# Shaping a nanobody against a Thermus NAD(P)-binding protein

Target, from an NAD(P)-binding domain-containing protein of Thermus scotoductus: MLGLIGLGRMGLSMAKRWRARSLPVVGYDPDLEAQARARKEGIRVASSLADLAGQLTSPKTFWLMVPAGAVDSVLEGLAPYLSPEDLVVDGGNSFYRESQRRGEALAQKGVGFVDVGVSGFPG

Starting nanobody: QVQLVESGGGLVQPGRSLRLSCAASGYGTSIFFMAWYRQAPGKQRELVASIILGEFIKYADSVKGRFTISRDNGKNTVYLQMNSLKPEDTAVYYCNVNLNRYWGQGTQVTVSS

The two are predicted to dock like this:
Amino acid sequence: MLGLIGLGRMGLSMAKRWRARSLPVVGYDPDLEAQARARKEGIRVASSLADLAGQLTSPKTFWLMVPAGAVDSVLEGLAPYLSPEDLVVDGGNSFYRESQRRGEALAQKGVGFVDVGVSGFPG
Amino acid sequence: QVQLVESGGGLVQPGRSLRLSCAASGYGTSIFFMAWYRQAPGKQRELVASIILGEFIKYADSVKGRFTISRDNGKNTVYLQMNSLKPEDTAVYYCNVNLNRYWGQGTQVTVSS
Repeated sequence: MLGLIGLGRMGLSMAKRWRARSLPVVGYDPDLEAQARARKEGIRVASSLADLAGQLTSPKTFWLMVPAGAVDSVLEGLAPYLSPEDLVVDGGNSFYRESQRRGEALAQKGVGFVDVGVSGFPG
Repeated sequence: QVQLVESGGGLVQPGRSLRLSCAASGYGTSIFFMAWYRQAPGKQRELVASIILGEFIKYADSVKGRFTISRDNGKNTVYLQMNSLKPEDTAVYYCNVNLNRYWGQGTQVTVSS
């Protein structure tokens, strides 16, 4: 089960594609209209980040499809629900140095971070 | 407990091919990120190739066009097909899944005439 955060145009498109591949997904977006659109497309949608995290089995994987400027805010909101061995994937347009900083910070908590466009991994 | 077992390494001549495999076990959930790293003597471990969800693939510039990462959906196994091997590809090759802190023993690849 994959947690998808961000149900805008790109996030919803990704969720539909994953559903077609039989990859189990639960989505979340603070925008209620985005939630409604995703539900119409048959996407399972959580009511909060807490609800999203509670629907995933550990170790959890969160896929972010949010604007680059929102990534830090989402990570802050996720922090209470992140445990060692969890994985966060940034599917957005983040800049390399921001992805490196985020990866280093999360690694101190045993949490993996990877950017789809950039693969700067701590060893 | 997560276990990673790399295999398929060996001693080969330049220009030849090897196929590495990595079996991951001990995961209670789906594996979404799989990657190959390598470490040559006296150097830092470096990313060679990664695959996310079986579709988002990335390669180090030094191996593009020669190496191919792939994944067996049913077995939590990742492969690295290494063609046109060069002496500079000599290293211990490690796999990693979900950026887990645990590493296997790796598999040695030696490319020498």

The site is largely hydrophobic. Target strands supply Leu2, Thr61, Trp63, Leu87, Val89 and Gly112 to Asp115, while helices add Trp18 and Arg21. Loops contribute Leu23, Thr57 to Pro59, Glu85 and Phe121, among others.

All structures and outcomes here are computed, with no binding measurements behind them. Each round makes one or two swaps in the parent, the best design so far. Residues are numbered sequentially along each chain, without an antibody numbering scheme.

## Round 1

Problem: The binder's Ile52 (CDR2) packs against target Trp63 and Val114, and its Leu99 (CDR3) against Leu87, Gly112, Phe113 and Phe121. What do I52M and L99S do?

Solution: The pair is predicted to be tolerated, and the parent stays. Met52 reaches target Trp63, Val89 and Val116, while Ser99 keeps only Gly112. Flexible methionine may make up for the lost packing.

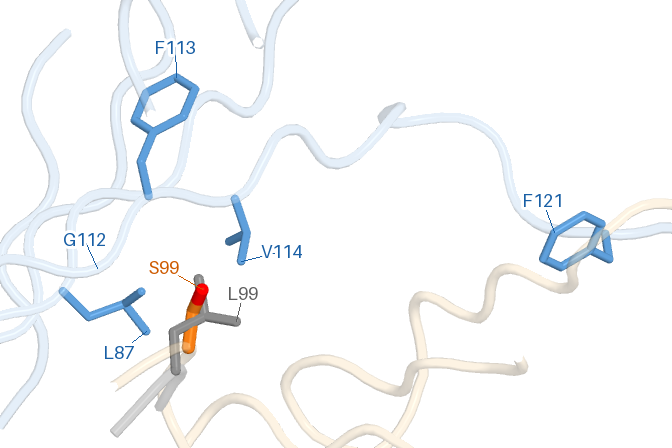
L99S beside target Leu87, Phe113 and Phe121, with the old side chain gray, the new one orange and target residues blue. These views use one predicted model apiece and draw its polar contacts as dashes; the discussion ignores those that don't recur across predictions.

## Round 2

Problem: In CDR1, binder Phe32 rests on target Leu2 and Thr61. What happens when F32S accompanies I52M?

Solution: These swaps are expected to reduce affinity and are dropped. No reliable binding pose emerges. Since Met52 was tolerated earlier, suspicion falls on placing small, polar serine against a greasy patch, though neither swap is tested alone.

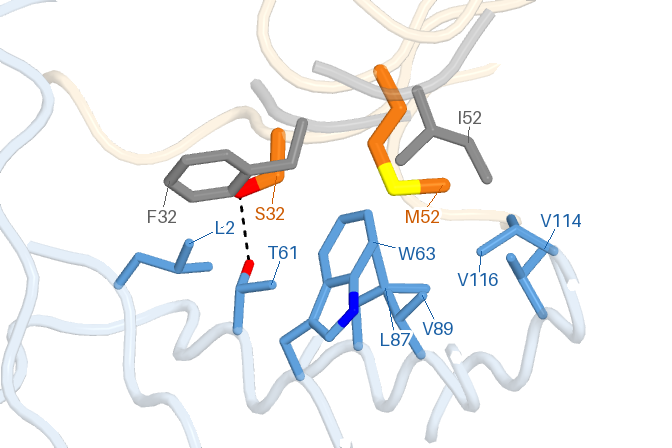
F32S and I52M with target Leu2, Thr61, Trp63 and Val114.

## Round 3

Problem: Binder Ser50 (CDR2) has no steady target contact, while Ile52 lies against target Trp63 and Val114. How do S50Y and I52R fare?

Solution: They are predicted to be severely damaging, so the parent remains. The model cannot place this variant confidently. Burying arginine's charge among hydrophobic residues is probably costly, and Tyr50 may add crowding.

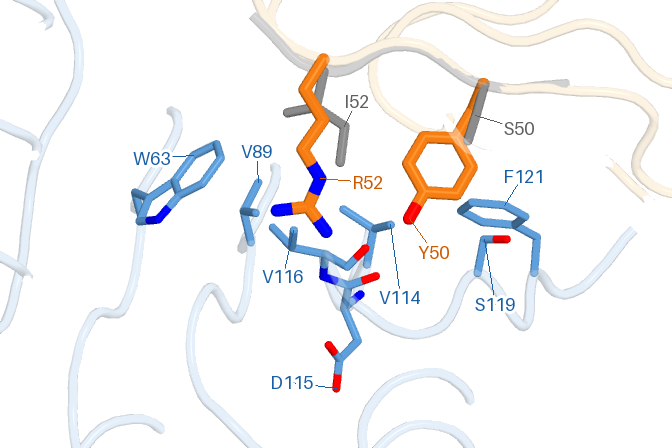
S50Y and I52R laid onto the parent's pose, near target Trp63, Val114 and Val116.

## Round 4

Problem: F32I replaces the binder ring that touches target Leu2 and Thr61. What follows?

Solution: The swap is predicted to be advantageous, giving a new parent. Ile32 packs against target Thr61 and Leu87, although binder Tyr27 loses Pro59. A compact, branched hydrocarbon seems to suit this spot better than a flat ring.

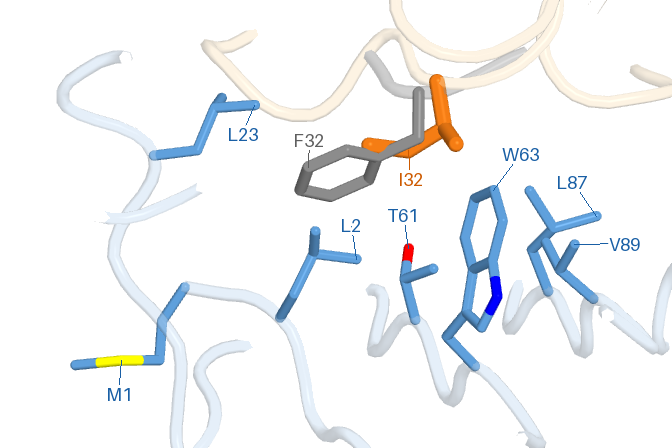
F32I among target Leu2, Thr61, Trp63 and Leu87.

## Round 5

Problem: Binder Leu99 sits on target Leu87, Gly112, Phe113 and Phe121. What is the effect of L99W?

Solution: It is predicted to be very harmful and is discarded. No dependable pose is found. Tryptophan's rigid double ring is probably too large to lie against this stretch of strand.

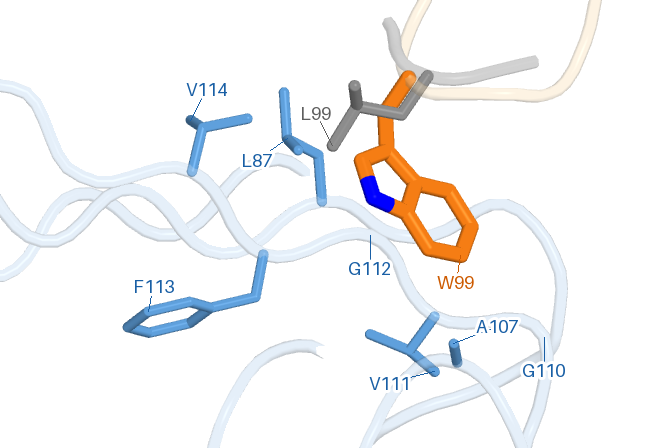
L99W near target Leu87, Gly112 and Phe113.

## Round 6

Problem: Binder Ser30 (CDR1) makes no lasting contact, and Asn100 (CDR3) only grazes target Glu85. What comes of S30I with N100T?

Solution: Together they are expected to enhance affinity, and both carry forward. Ile30 brushes target Met1, Leu23 and Thr61, while Thr100 hydrogen-bonds to Glu85. Either the extra nonpolar surface or the hydroxyl's bond to the carboxylate could explain the gain.

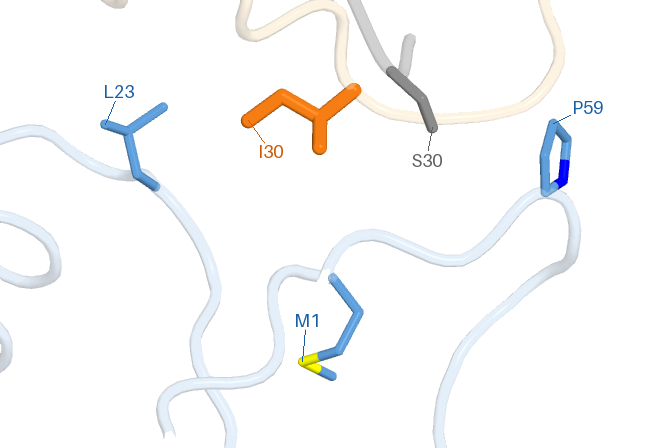
S30I beside target Met1, Leu23 and Pro59.

## Round 7

Problem: Binder Gly28 (CDR1) lightly touches target Thr57, and Thr100 bonds to Glu85. How does the design respond to G28Q and T100H?

Solution: The prediction is a sharp loss of affinity, and the parent is kept. Neither new residue holds a steady target contact. Losing the threonine's bond may matter, as may losing glycine's backbone freedom.

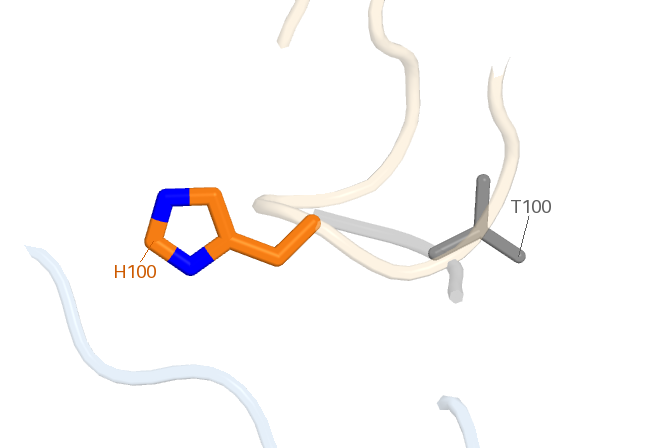
T100H, with the old binder laid onto the new pose and no target residue close enough to draw.

## Round 8

Problem: Binder Phe56 (CDR2) packs against target Trp63 and Phe121. Binder Arg101 (CDR3) engages Glu85 through packing, a salt bridge and a backbone hydrogen bond. What do F56H and R101E do?

Solution: This pair is predicted to be highly damaging and is set aside. His56 touches only target Val116, and Glu101 has no stable partner. Lost aromatic packing and repulsion from Glu85 are both plausible causes.

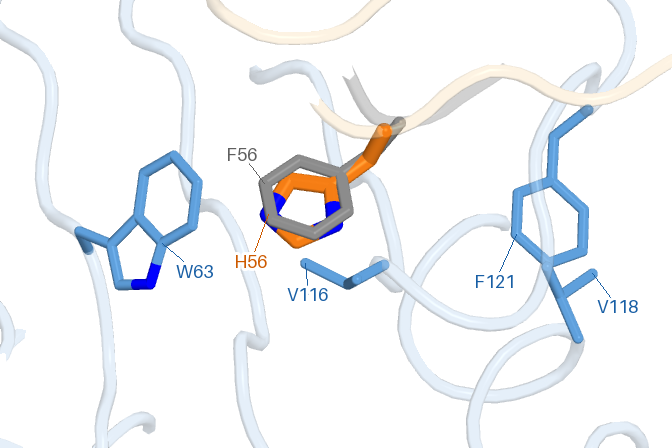
F56H with target Trp63, Val116, Val118 and Phe121.

## Round 9

Problem: Binder Leu99 now contacts target Leu87, Gly112 and Phe113. How does its isomer fare in L99I?

Solution: The swap is predicted to be harmful, so leucine stays. Ile99 trades target Leu87 for Val114, and binder Ile32 shifts from Trp63 to Leu87. Since serine was tolerated here alongside Met52, awkward branching near the backbone seems a likelier cause than the lost contact.

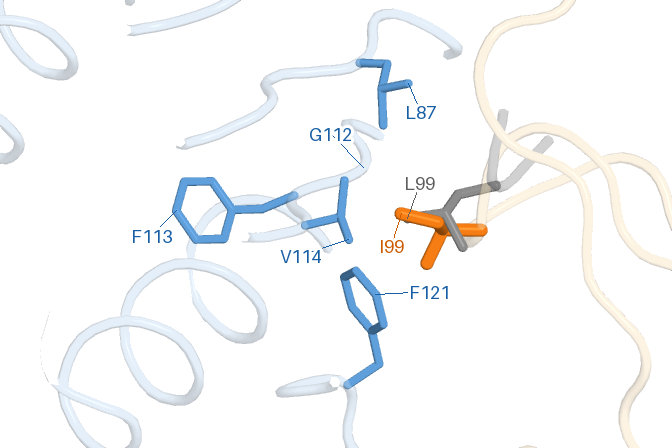
L99I among target Leu87, Gly112, Phe113 and Val114.

## Round 10

Problem: In the current parent, binder Tyr27 (CDR1) lies against target Pro59. What does Y27R bring?

Solution: Affinity is expected to fall, and the swap is not kept. Arg27 finds no steady partner, and binder Thr29 also stops packing on Pro59, although Ile30 gains target Met1 and Leu2. Aromatic rings pack well on proline, so the ring may help seat this loop.

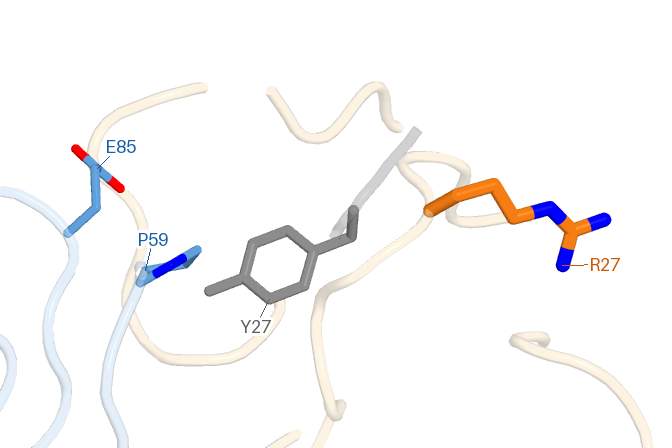
Y27R near target Pro59 and Glu85.

## Round 11

Problem: Binder Ile32 touches target Leu2, Thr61 and Trp63, while Leu99 touches Leu87, Gly112 and Phe113. What results from I32M with L99W?

Solution: The combination is predicted to be severely harmful, leaving the parent in place. Its pose is uncertain. L99W alone did comparable predicted damage, so little can be learned about Met32.

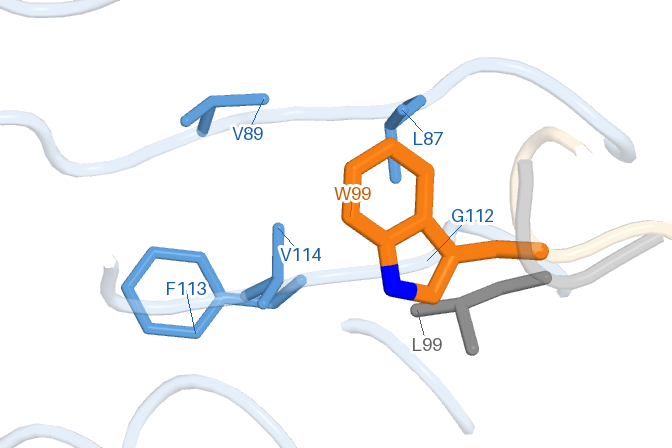
L99W laid onto the parent's pose, near target Leu87, Gly112 and Phe113.

## Round 12

Problem: Binder Leu53 (CDR2) packs against target Trp18 and Trp63, and its backbone hydrogen-bonds to Arg21. What does L53I change?

Solution: It is predicted to be harmless but no better, so it is not adopted. Ile53 keeps both tryptophans without the backbone bond. The hydrophobic packing appears to matter more than that bond.

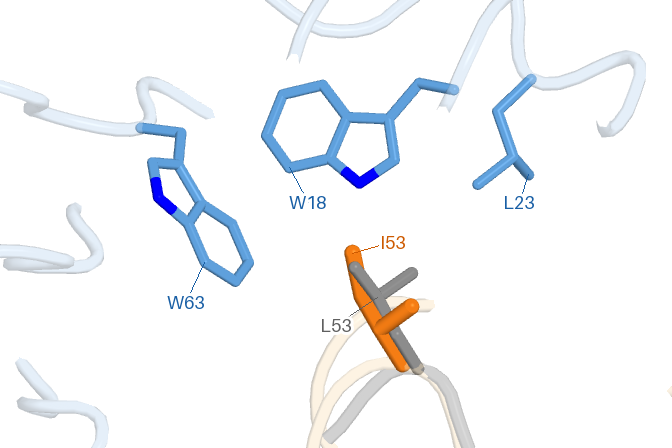
L53I beside target Trp18, Leu23 and Trp63.

## Round 13

Problem: Binder Phe33 (CDR1) rests on target Val114. How does F33L compare?

Solution: Expected affinity is essentially unchanged, and the parent stands. Leu33 only skims target Val114, which suggests that close packing by a ring adds little here.

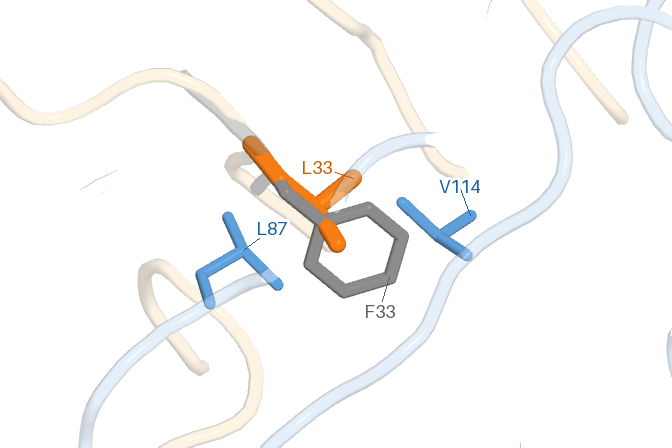
F33L near target Leu87 and Val114.

## Round 14

Problem: I32V trims one carbon from the binder residue touching target Leu2, Thr61 and Trp63. What is the result?

Solution: The swap is predicted to be helpful and enters the parent. Val32 keeps target Thr61 and Trp63 but releases Leu2, while binder Thr29 gains Thr57. A smaller side chain that remains hydrophobic may let CDR1 settle more comfortably.

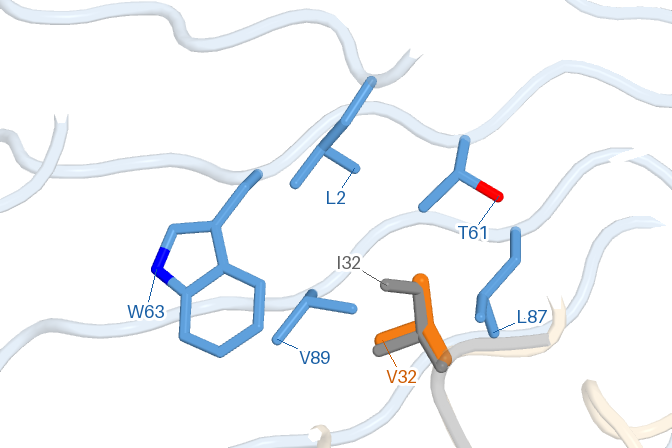
I32V among target Leu2, Thr61, Trp63 and Leu87.

## Round 15

Problem: Binder Ile52 now packs against target Trp63, Val114 and Val116. What does I52Y do?

Solution: It is expected to reduce affinity greatly, so isoleucine remains. Tyr52 keeps all three partners and adds target Val89, so its contacts alone do not explain the result. Elsewhere, binder Thr29 loses Thr57 and Arg101 loses its backbone bond to Glu85, though Thr100 regains a bond there. The rigid ring may shift the binder, whereas methionine could bend to fit.

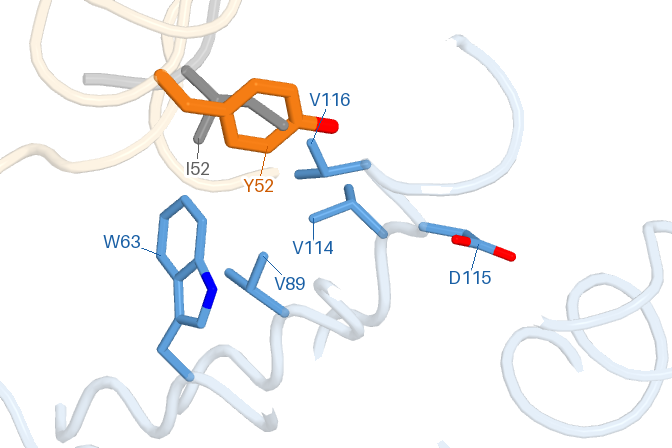
I52Y with target Trp63, Val89, Val114 and Val116.

## Round 16

Problem: Binder Tyr27 packs on target Pro59. Binder Thr29 touches Thr57, Ser58 and Pro59 and hydrogen-bonds to the Pro59 backbone. How do Y27W and T29S fare?

Solution: The pair is predicted to be advantageous and becomes the parent. Trp27 stays on target Pro59, and Ser29 retains all but the Ser58 contact. Binder Val32 gains Leu87, and Thr100 bonds to Glu85. A broader ring or a slimmer hydroxyl side chain could improve the fit, but the credit cannot be divided.

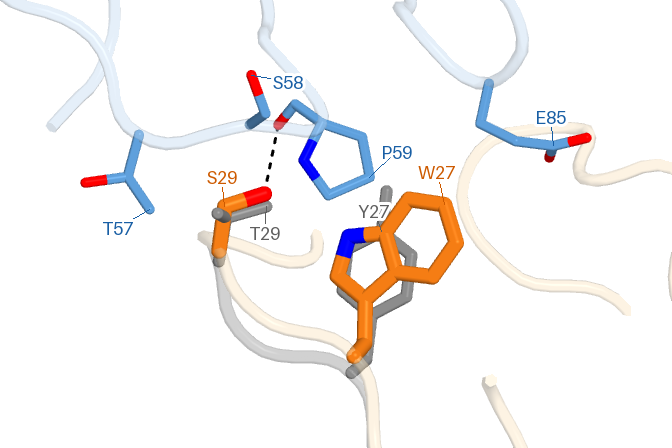
Y27W and T29S with target Thr57, Ser58, Pro59 and Glu85.

## The resulting design

The best design comes from round 16 and carries Y27W, T29S, S30I, F32V and N100T. It has a confidently modelled interface and is predicted to bind far better than the starting nanobody.

Final sequence: QVQLVESGGGLVQPGRSLRLSCAASGWGSIIVFMAWYRQAPGKQRELVASIILGEFIKYADSVKGRFTISRDNGKNTVYLQMNSLKPEDTAVYYCNVNLTRYWGQGTQVTVSS

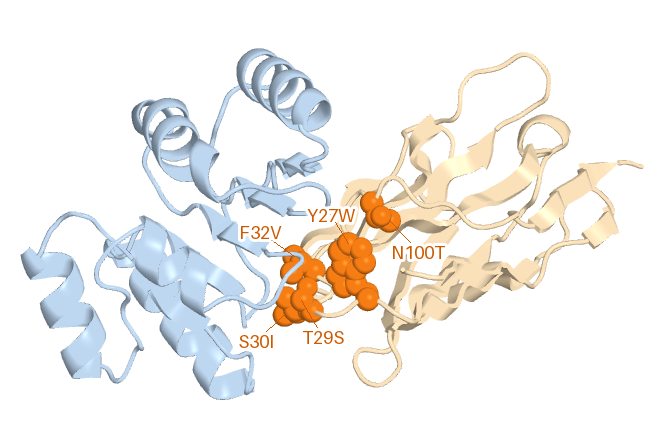
The final complex, with the target pale blue, the binder pale orange and side chains that differ from the start as orange spheres.

## What this target wants

At the hydrophobic center, the predictions favor moderately sized nonpolar side chains. Binder Val32 fits against target Thr61, Trp63 and Leu87, and Ile52 against Trp63, Val114 and Val116. Binder position 53 accepts leucine or isoleucine beside Trp18, while Leu99 suits Leu87, Gly112 and Phe113. The best design also keeps Phe56 on target Trp63 and Phe121, and position 33 tolerates phenylalanine or leucine.

Around the rim, the favored designs have an aromatic ring at binder position 27 and a small hydroxyl side chain at 29, both meeting target Pro59, with Ile30 against Leu23. Polar partners match the target's charges: binder Thr100 and Arg101 meet Glu85, and Glu55 pairs with Arg21.

The predictions argue against tyrosine at binder position 52, tryptophan or isoleucine at 99, and arginine at 27. Ser32, Arg52, Tyr50, Gln28, His100, His56 and Glu101 also warrant caution, though each fared badly only as part of a pair. Overall, a good fit is favored over added bulk or extra contacts.